User: The target is an OmpA family protein from Bacteroidota, possibly just one domain of it: MFCCWIFFAAGFYTLLPESGPELSRLIKTMQENPSVEIRLEGHTENFGSKKEQMKLSKNRVKSVKKYLVEKGKIDEKRIDIIAYGGRYPISDGRTDEERAKNRRVEVRITKDK

The starting binder is a nanobody: QVQLQESGGGLVQAGGSLRLSCAASGITGSILQMAWYRQTPGKQRERIAIITYLGMTYYVDSVKGRFTISRDDAKNTMYLQMNSLIPEDTAVYYCNLLLRKRRIFREFWGRGTQVTVSS

The predicted pose of the binder on its target:
Amino acid sequence: MFCCWIFFAAGFYTLLPESGPELSRLIKTMQENPSVEIRLEGHTENFGSKKEQMKLSKNRVKSVKKYLVEKGKIDEKRIDIIAYGGRYPISDGRTDEERAKNRRVEVRITKDK
Amino acid sequence: QVQLQESGGGLVQAGGSLRLSCAASGITGSILQMAWYRQTPGKQRERIAIITYLGMTYYVDSVKGRFTISRDDAKNTMYLQMNSLIPEDTAVYYCNLLLRKRRIFREFWGRGTQVTVSS
Repeated sequence: MFCCWIFFAAGFYTLLPESGPELSRLIKTMQENPSVEIRLEGHTENFGSKKEQMKLSKNRVKSVKKYLVEKGKIDEKRIDIIAYGGRYPISDGRTDEERAKNRRVEVRITKDK
Repeated sequence: QVQLQESGGGLVQAGGSLRLSCAASGITGSILQMAWYRQTPGKQRERIAIITYLGMTYYVDSVKGRFTISRDDAKNTMYLQMNSLIPEDTAVYYCNLLLRKRRIFREFWGRGTQVTVSS
């Protein structure tokens, strides 16, 4: 079910260079397995208003989806998106490192046959 | 020191076109994205177009289909082609850069260029 995480800089939805290997592996998996469908789940730090958190998390999943479709040539119908804002932190965010873990898109395999 | 200089603003009739340029100098580190913002008096500055280091582009709905962001990496210059201009596009336009050096992310801003669209 869970595939990988894609991480982001604070307040941004631009894909980081260090996400390249994970995105390449995801693209290869989806190209080699046409039945695979995924859901991108967007997350933020629990900072700022809930509206801002939802907008940022939505833009993060859109950024990943755009990359998979445009660079990976994946059919957009195979990629669902959902935004959670800051509702589901991985860590309580007490340190910069812990906050960075919450700035993420989680990739879920929703169909593989 | 990172400096951004916008040019190409001015007065234009509705329906007309302008091409804004943003020249970047003093770059240290990696450019992750470049963006155009605009601001009218009394309103918050609005990000209207982004181009990433991967060449991916993003636009707000109000300019989508009319404005095109592009870049020339050899010249460290970003462009905004603005077509089918309407009076609502009147604003000060700012160039913005997101730079990364190691684990530090920093934004840099140009001084802005005025665009005035007359009816």

How does it sit?

Reply: Every structure and binding effect here is inferred by computation, not observed, and numbering runs sequentially along each chain. Binder CDR1 and CDR3 meet a largely hydrophobic target loop: Q33, L98 and E107 surround target F12, and F105 touches target A9 and L16. Binder R100 forms a salt bridge with target E18. CDR2 spans the loop and the helical target residues S63, K66, Y67 and K71. This design is the current lead.

User: Claim: the variant with Y58→L and L98→R is predicted to bind better than the current lead. Agree or disagree?

Reply: Disagree; it is predicted to bind worse. Binder Y58 lies against target Y13, S63 and K66, hydrogen-bonding to S63, while L98 touches target F12. The variant cannot be placed reliably. Losing the ring or putting charge beside F12 could be responsible.

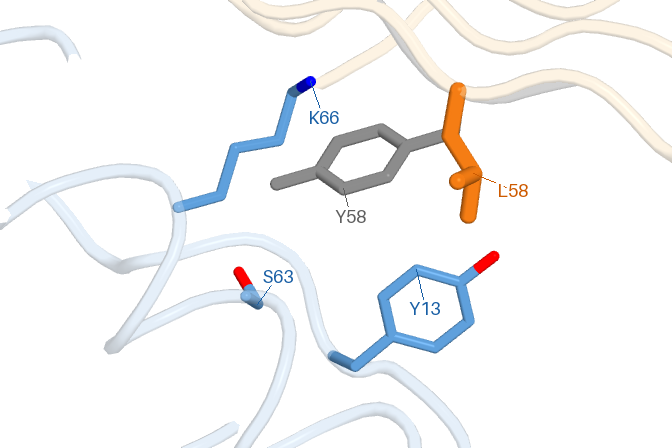
Y58→L overlaid on the earlier pose near target Y13, S63 and K66, with the old side chain gray, the new one orange and target residues blue. Here and below, any dashes link polar atoms that lie close in one sampled model; the text goes by what most predictions agree on, which may be fewer bonds.

User: Good or bad for predicted binding: T52→D with R100→Q?

Reply: Good, by prediction. In CDR2, D52 keeps threonine's contact with target T14. In CDR3, Q100 trades the salt bridge with target E18 for a hydrogen bond, so that charge pair seems dispensable. Binder R47 also reaches target F12, though other contacts are lost. Neither change can be credited alone, and both enter the current lead.

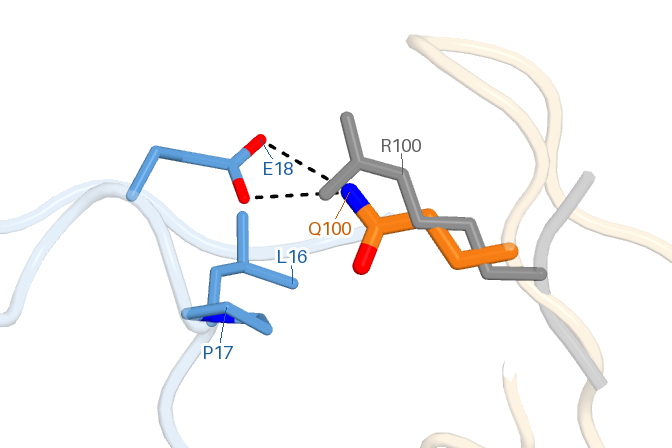
R100→Q near target L16, P17 and E18.

User: True or false: the variant with L54→E and Y58→R is expected to bind less tightly than the current lead.

Reply: True, it is predicted to bind far less tightly, and no dependable pose emerges. Binder L54 rests against target Y67, and Y58 against target Y13, S63 and K66. Both CDR2 positions become charged, which probably suits these surfaces poorly; arginine may also repel K66.

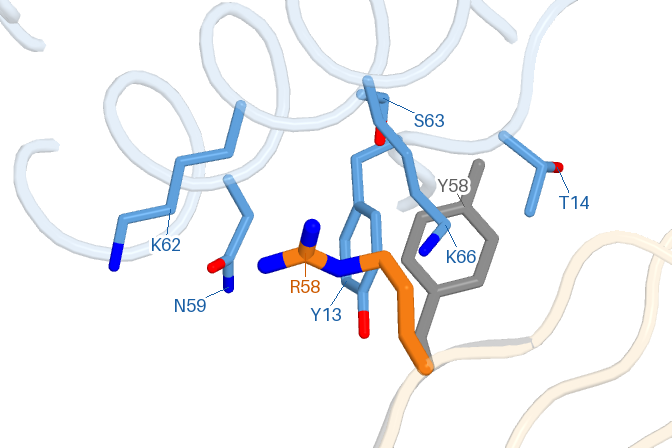
Y58→R overlaid on the earlier pose near target Y13, S63 and K66.

User: Would the F105→I variant be predicted to bind more weakly than the current lead, or more strongly?

Reply: Much more weakly, the prediction suggests. Binder F105 covers target A9 and L16, which isoleucine only grazes, and binder Q33 and R47 lose touch with target F12. Hydrophobicity alone seems insufficient here without the ring's reach.

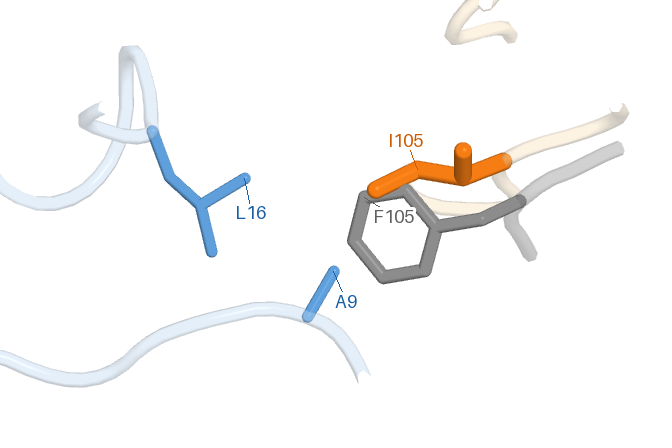
F105→I beside target A9 and L16.

User: Relative to the current lead, would Q33→W with R102→L be expected to raise or lower binding?

Reply: Lower it sharply, most likely. Binder Q33 touches target F12 and hydrogen-bonds to target T14, whereas R102 in CDR3 only brushes target E18. The variant's placement is uncertain. Tryptophan may crowd the loop and break that bond, although R102→L could contribute.

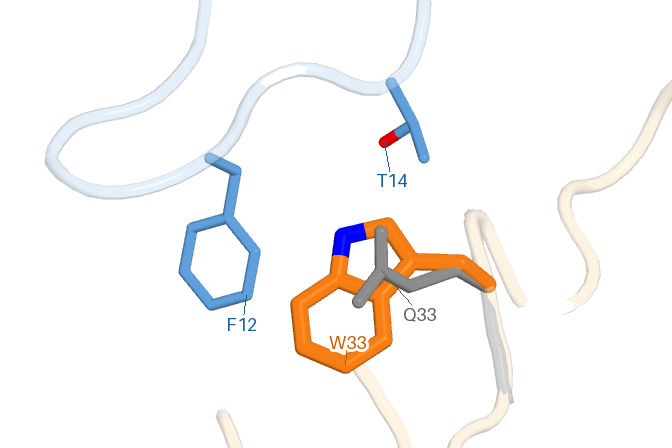
Q33→W overlaid on the earlier pose near target F12 and T14.

User: Claim: the L32→Y variant is predicted to bind better than the current lead. Agree or disagree?

Reply: Disagree; predicted binding is far worse. Binder L32 in CDR1 nestles against target L16, and with tyrosine the model finds no convincing fit. The larger, rigid side chain may lack room beside the loop.

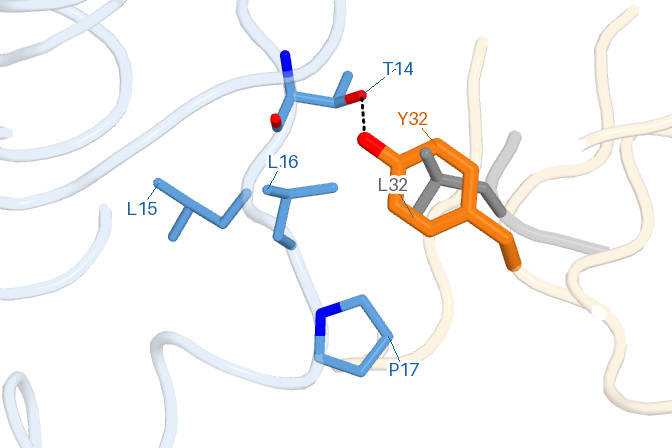
L32→Y near target T14, L15, L16 and P17.

User: Good or bad for modelled binding: E107→Q?

Reply: Neither, by prediction. Glutamine touches target F12 just as glutamate does, suggesting that the contact needs no charge. Binder L32 and Y58 pick up target P17 and T14 respectively, without evident benefit. The current lead keeps E107.

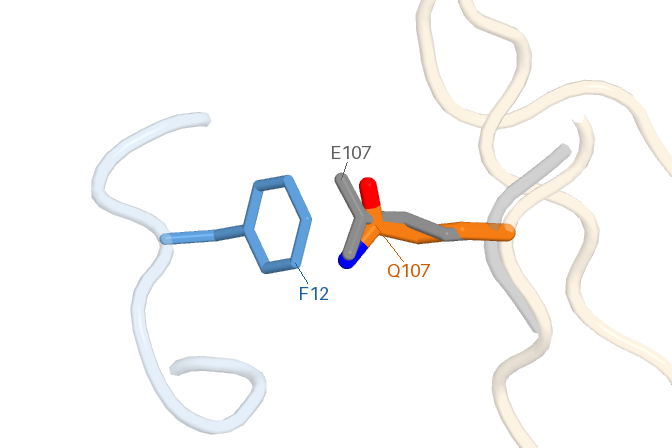
E107→Q beside target F12.

User: True or false: the variant with Y53→L and L98→I is expected to bind less tightly than the current lead.

Reply: True, far less tightly in the prediction, with no trustworthy pose. Binder Y53 lies along target L16 and P17 and hydrogen-bonds to the L16 backbone; leucine has neither its ring nor its hydroxyl. Isoleucine at 98 branches closer to the backbone and may fit target F12 differently. Either could matter.

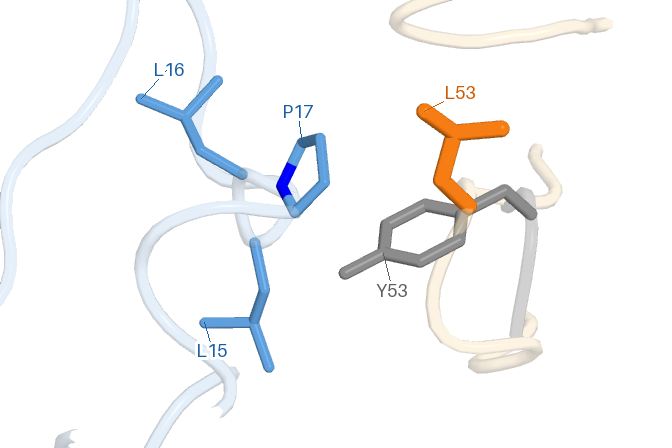
Y53→L near target L15, L16 and P17.

User: Would the variant with Y58→M and L98→R be expected to bind more weakly than the current lead, or more strongly?

Reply: Much more weakly, as modelled, and its position is unresolved. Flexible methionine may poorly replace the flat ring against target Y13, S63 and K66. But arginine again replaces the leucine beside target F12, so the two effects remain entangled.

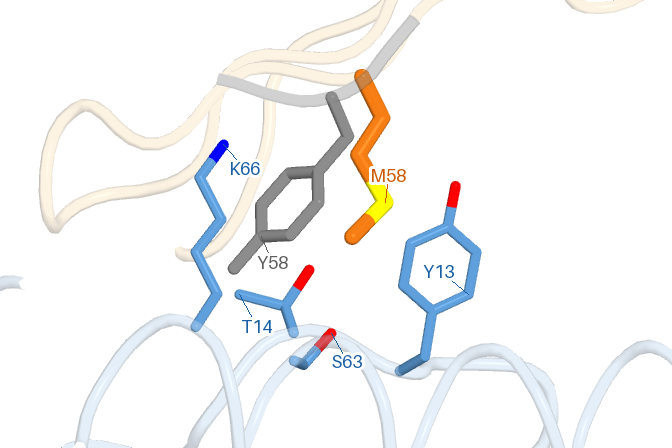
Y58→M near target Y13, T14, S63 and K66.

User: Would Q33→Y with E107→R be expected to raise or lower binding against the current lead?

Reply: Lower it greatly, most likely; the model cannot settle on a pose. Both binder positions touch target F12, and Q33 also hydrogen-bonds to target T14. Two larger side chains may overcrowd this spot, though their separate effects are unknown.

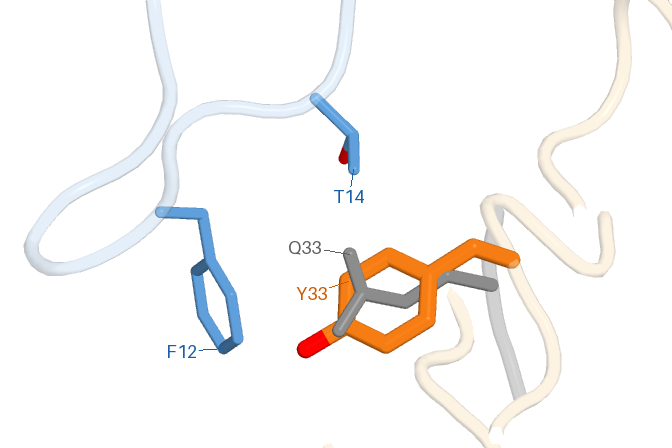
Q33→Y near target F12 and T14.

User: Claim: the L32→V variant is expected to bind better than the current lead. Agree or disagree?

Reply: Agree, it is predicted to bind better. Valine keeps target L16 and adds P17, while binder L54 gains target L15 and P17. Some contacts disappear, including binder Y53's hydrogen bond to target L16. Considering the tyrosine result too, a compact side chain may let the loops settle together. V32 joins the current lead.

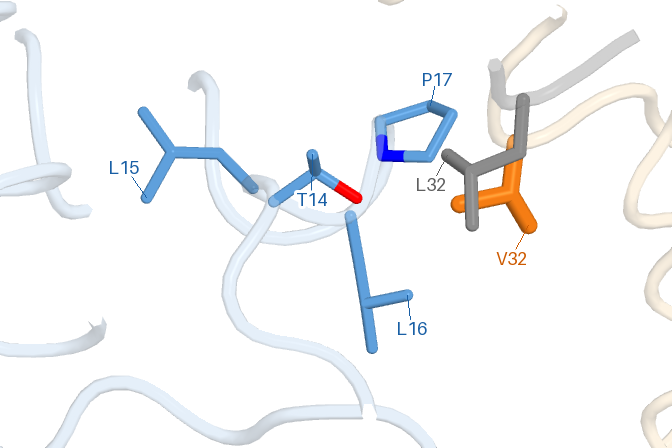
L32→V near target T14, L15, L16 and P17.

User: Good or bad for computed binding: Y58→F?

Reply: Bad, according to the prediction. Phenylalanine retains target T14, S63 and K66 and adds Y13, but binder V32 and L54 lose target P17, and L54 also loses G20. The hydroxyl may help position the binder. However, Y58 shows no hydrogen bond in the current lead, so the contacts explain this only partly.

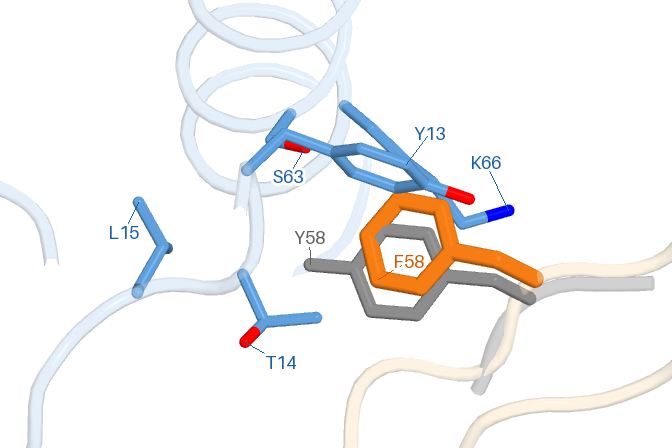
Y58→F near target Y13, T14, S63 and K66.

User: True or false: with V32 in place, the E107→Q variant is expected to bind less tightly than the current lead.

Reply: False; predicted binding is roughly equal. The contact with target F12 persists and nothing else shifts, again suggesting indifference to the negative charge. The current lead is unchanged.

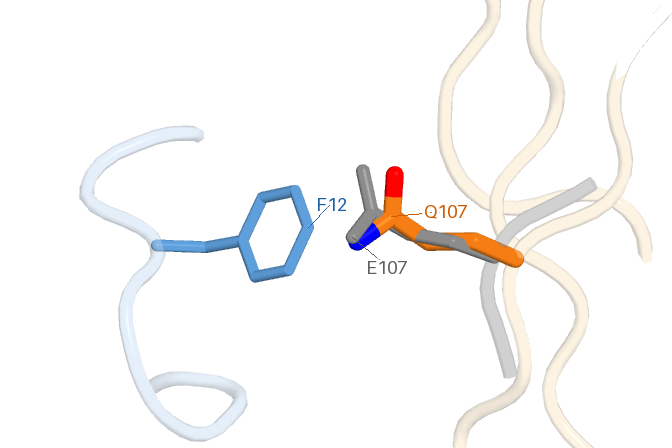
E107→Q next to target F12.

User: Would the variant with V32→E and Q33→L be predicted to bind more weakly than the current lead, or more strongly?

Reply: Far more weakly, by prediction, with no credible placement. Glutamate brings charge to where binder V32 meets nonpolar target L16 and P17. Leucine cannot reproduce Q33's side-chain hydrogen bonding at target T14. Either mismatch could unseat CDR1.

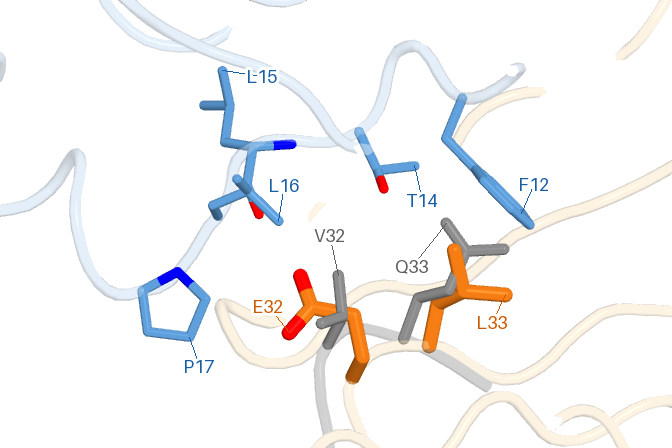
V32→E and Q33→L near target F12, T14, L16 and P17.

User: Relative to the current lead, would D52→Q with L54→M be expected to raise or lower binding?

Reply: Lower it substantially, most likely. Binder D52 only skims target L15, while L54 fits among target L15, P17, G20 and Y67. The variant has no reliable pose. Longer side chains might disturb CDR2, but the contacts do not show which change matters.

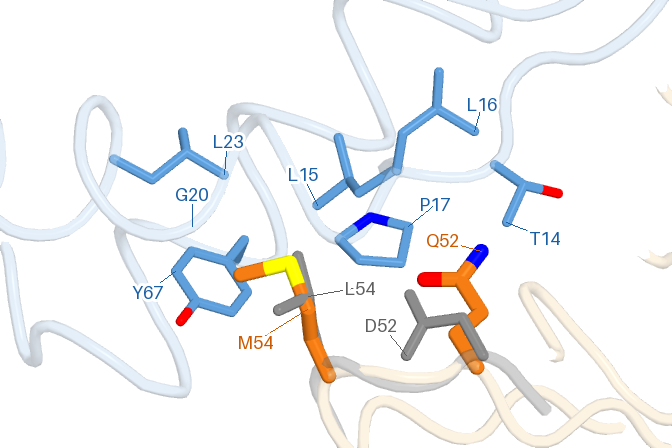
L54→M and D52→Q near target T14, L15, P17, G20 and Y67.

User: Claim: the variant with L54→F and E107→Q is predicted to bind better than the current lead. Agree or disagree?

Reply: Agree, predicted binding improves. Binder F54 keeps target L15, P17, G20 and Y67, adds L16, and hydrogen-bonds through its backbone to target K71. Q107 still touches target F12. Since E107→Q alone makes little difference, the gain probably comes from the ring filling this hydrophobic patch. Both changes enter the current lead.

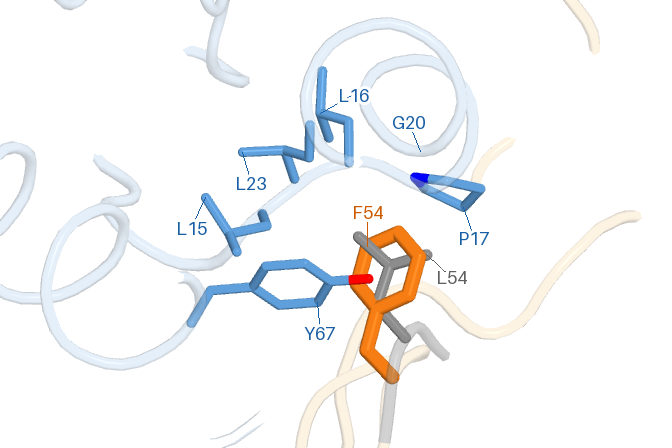
L54→F among target L15, L16, P17, G20 and Y67.

User: Good or bad for predicted binding: I50→L with F54→I?

Reply: Very bad, by prediction. Binder I54 retains only target L15 and Y67 and loses the backbone bond to K71. In CDR2, L50 touches target T14 instead of Y13, and binder Y58 loses Y13 too. An underfilled patch at 54 is plausible, but both changes may contribute.

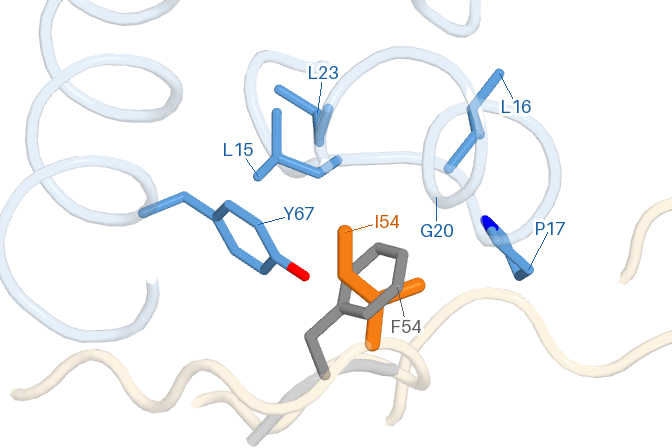
F54→I among target L15, L16, P17, G20 and Y67.

User: Which design comes out best, and what does this target want?

Reply: The best carries L32→V, T52→D, L54→F, R100→Q and E107→Q. It is predicted to bind far better than the start, with a confidently modelled interface: QVQLQESGGGLVQAGGSLRLSCAASGITGSIVQMAWYRQTPGKQRERIAIIDYFGMTYYVDSVKGRFTISRDDAKNTMYLQMNSLIPEDTAVYYCNLLLQKRRIFRQFWGRGTQVTVSS

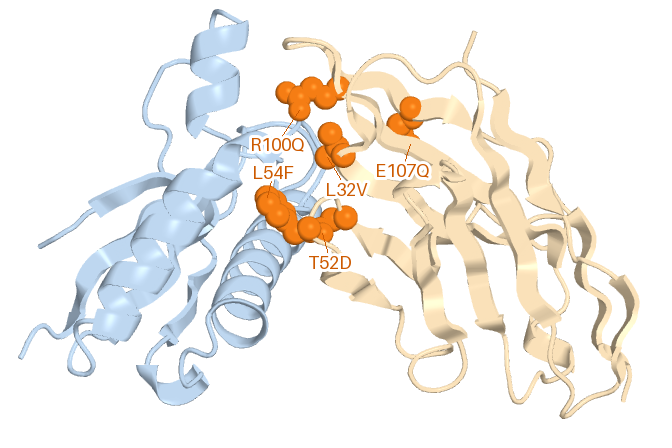
The final complex, with the target pale blue, the binder pale orange and side chains that differ from the start as orange spheres.

The predictions favor close, largely hydrophobic cover of the target loop and neighboring helical residues. On the binder, they favor compact valine at 32 against target L16 and P17, and aromatics at three positions: F54 between target L15, P17 and Y67; Y58, hydroxyl included, against target Y13, S63 and K66; and F105 over target A9 and L16.

They also favor keeping binder Q33 for its hydrogen bond to target T14, along with I50, Y53 and L98, although these are only ever changed in pairs. D52 and Q100 are favored together, and 107 accepts glutamate or glutamine. The predictions argue against a bulky ring at 32, a smaller side chain at 105 and, less certainly, large aromatics at 33 or new charges at 32, 54, 58 and 98.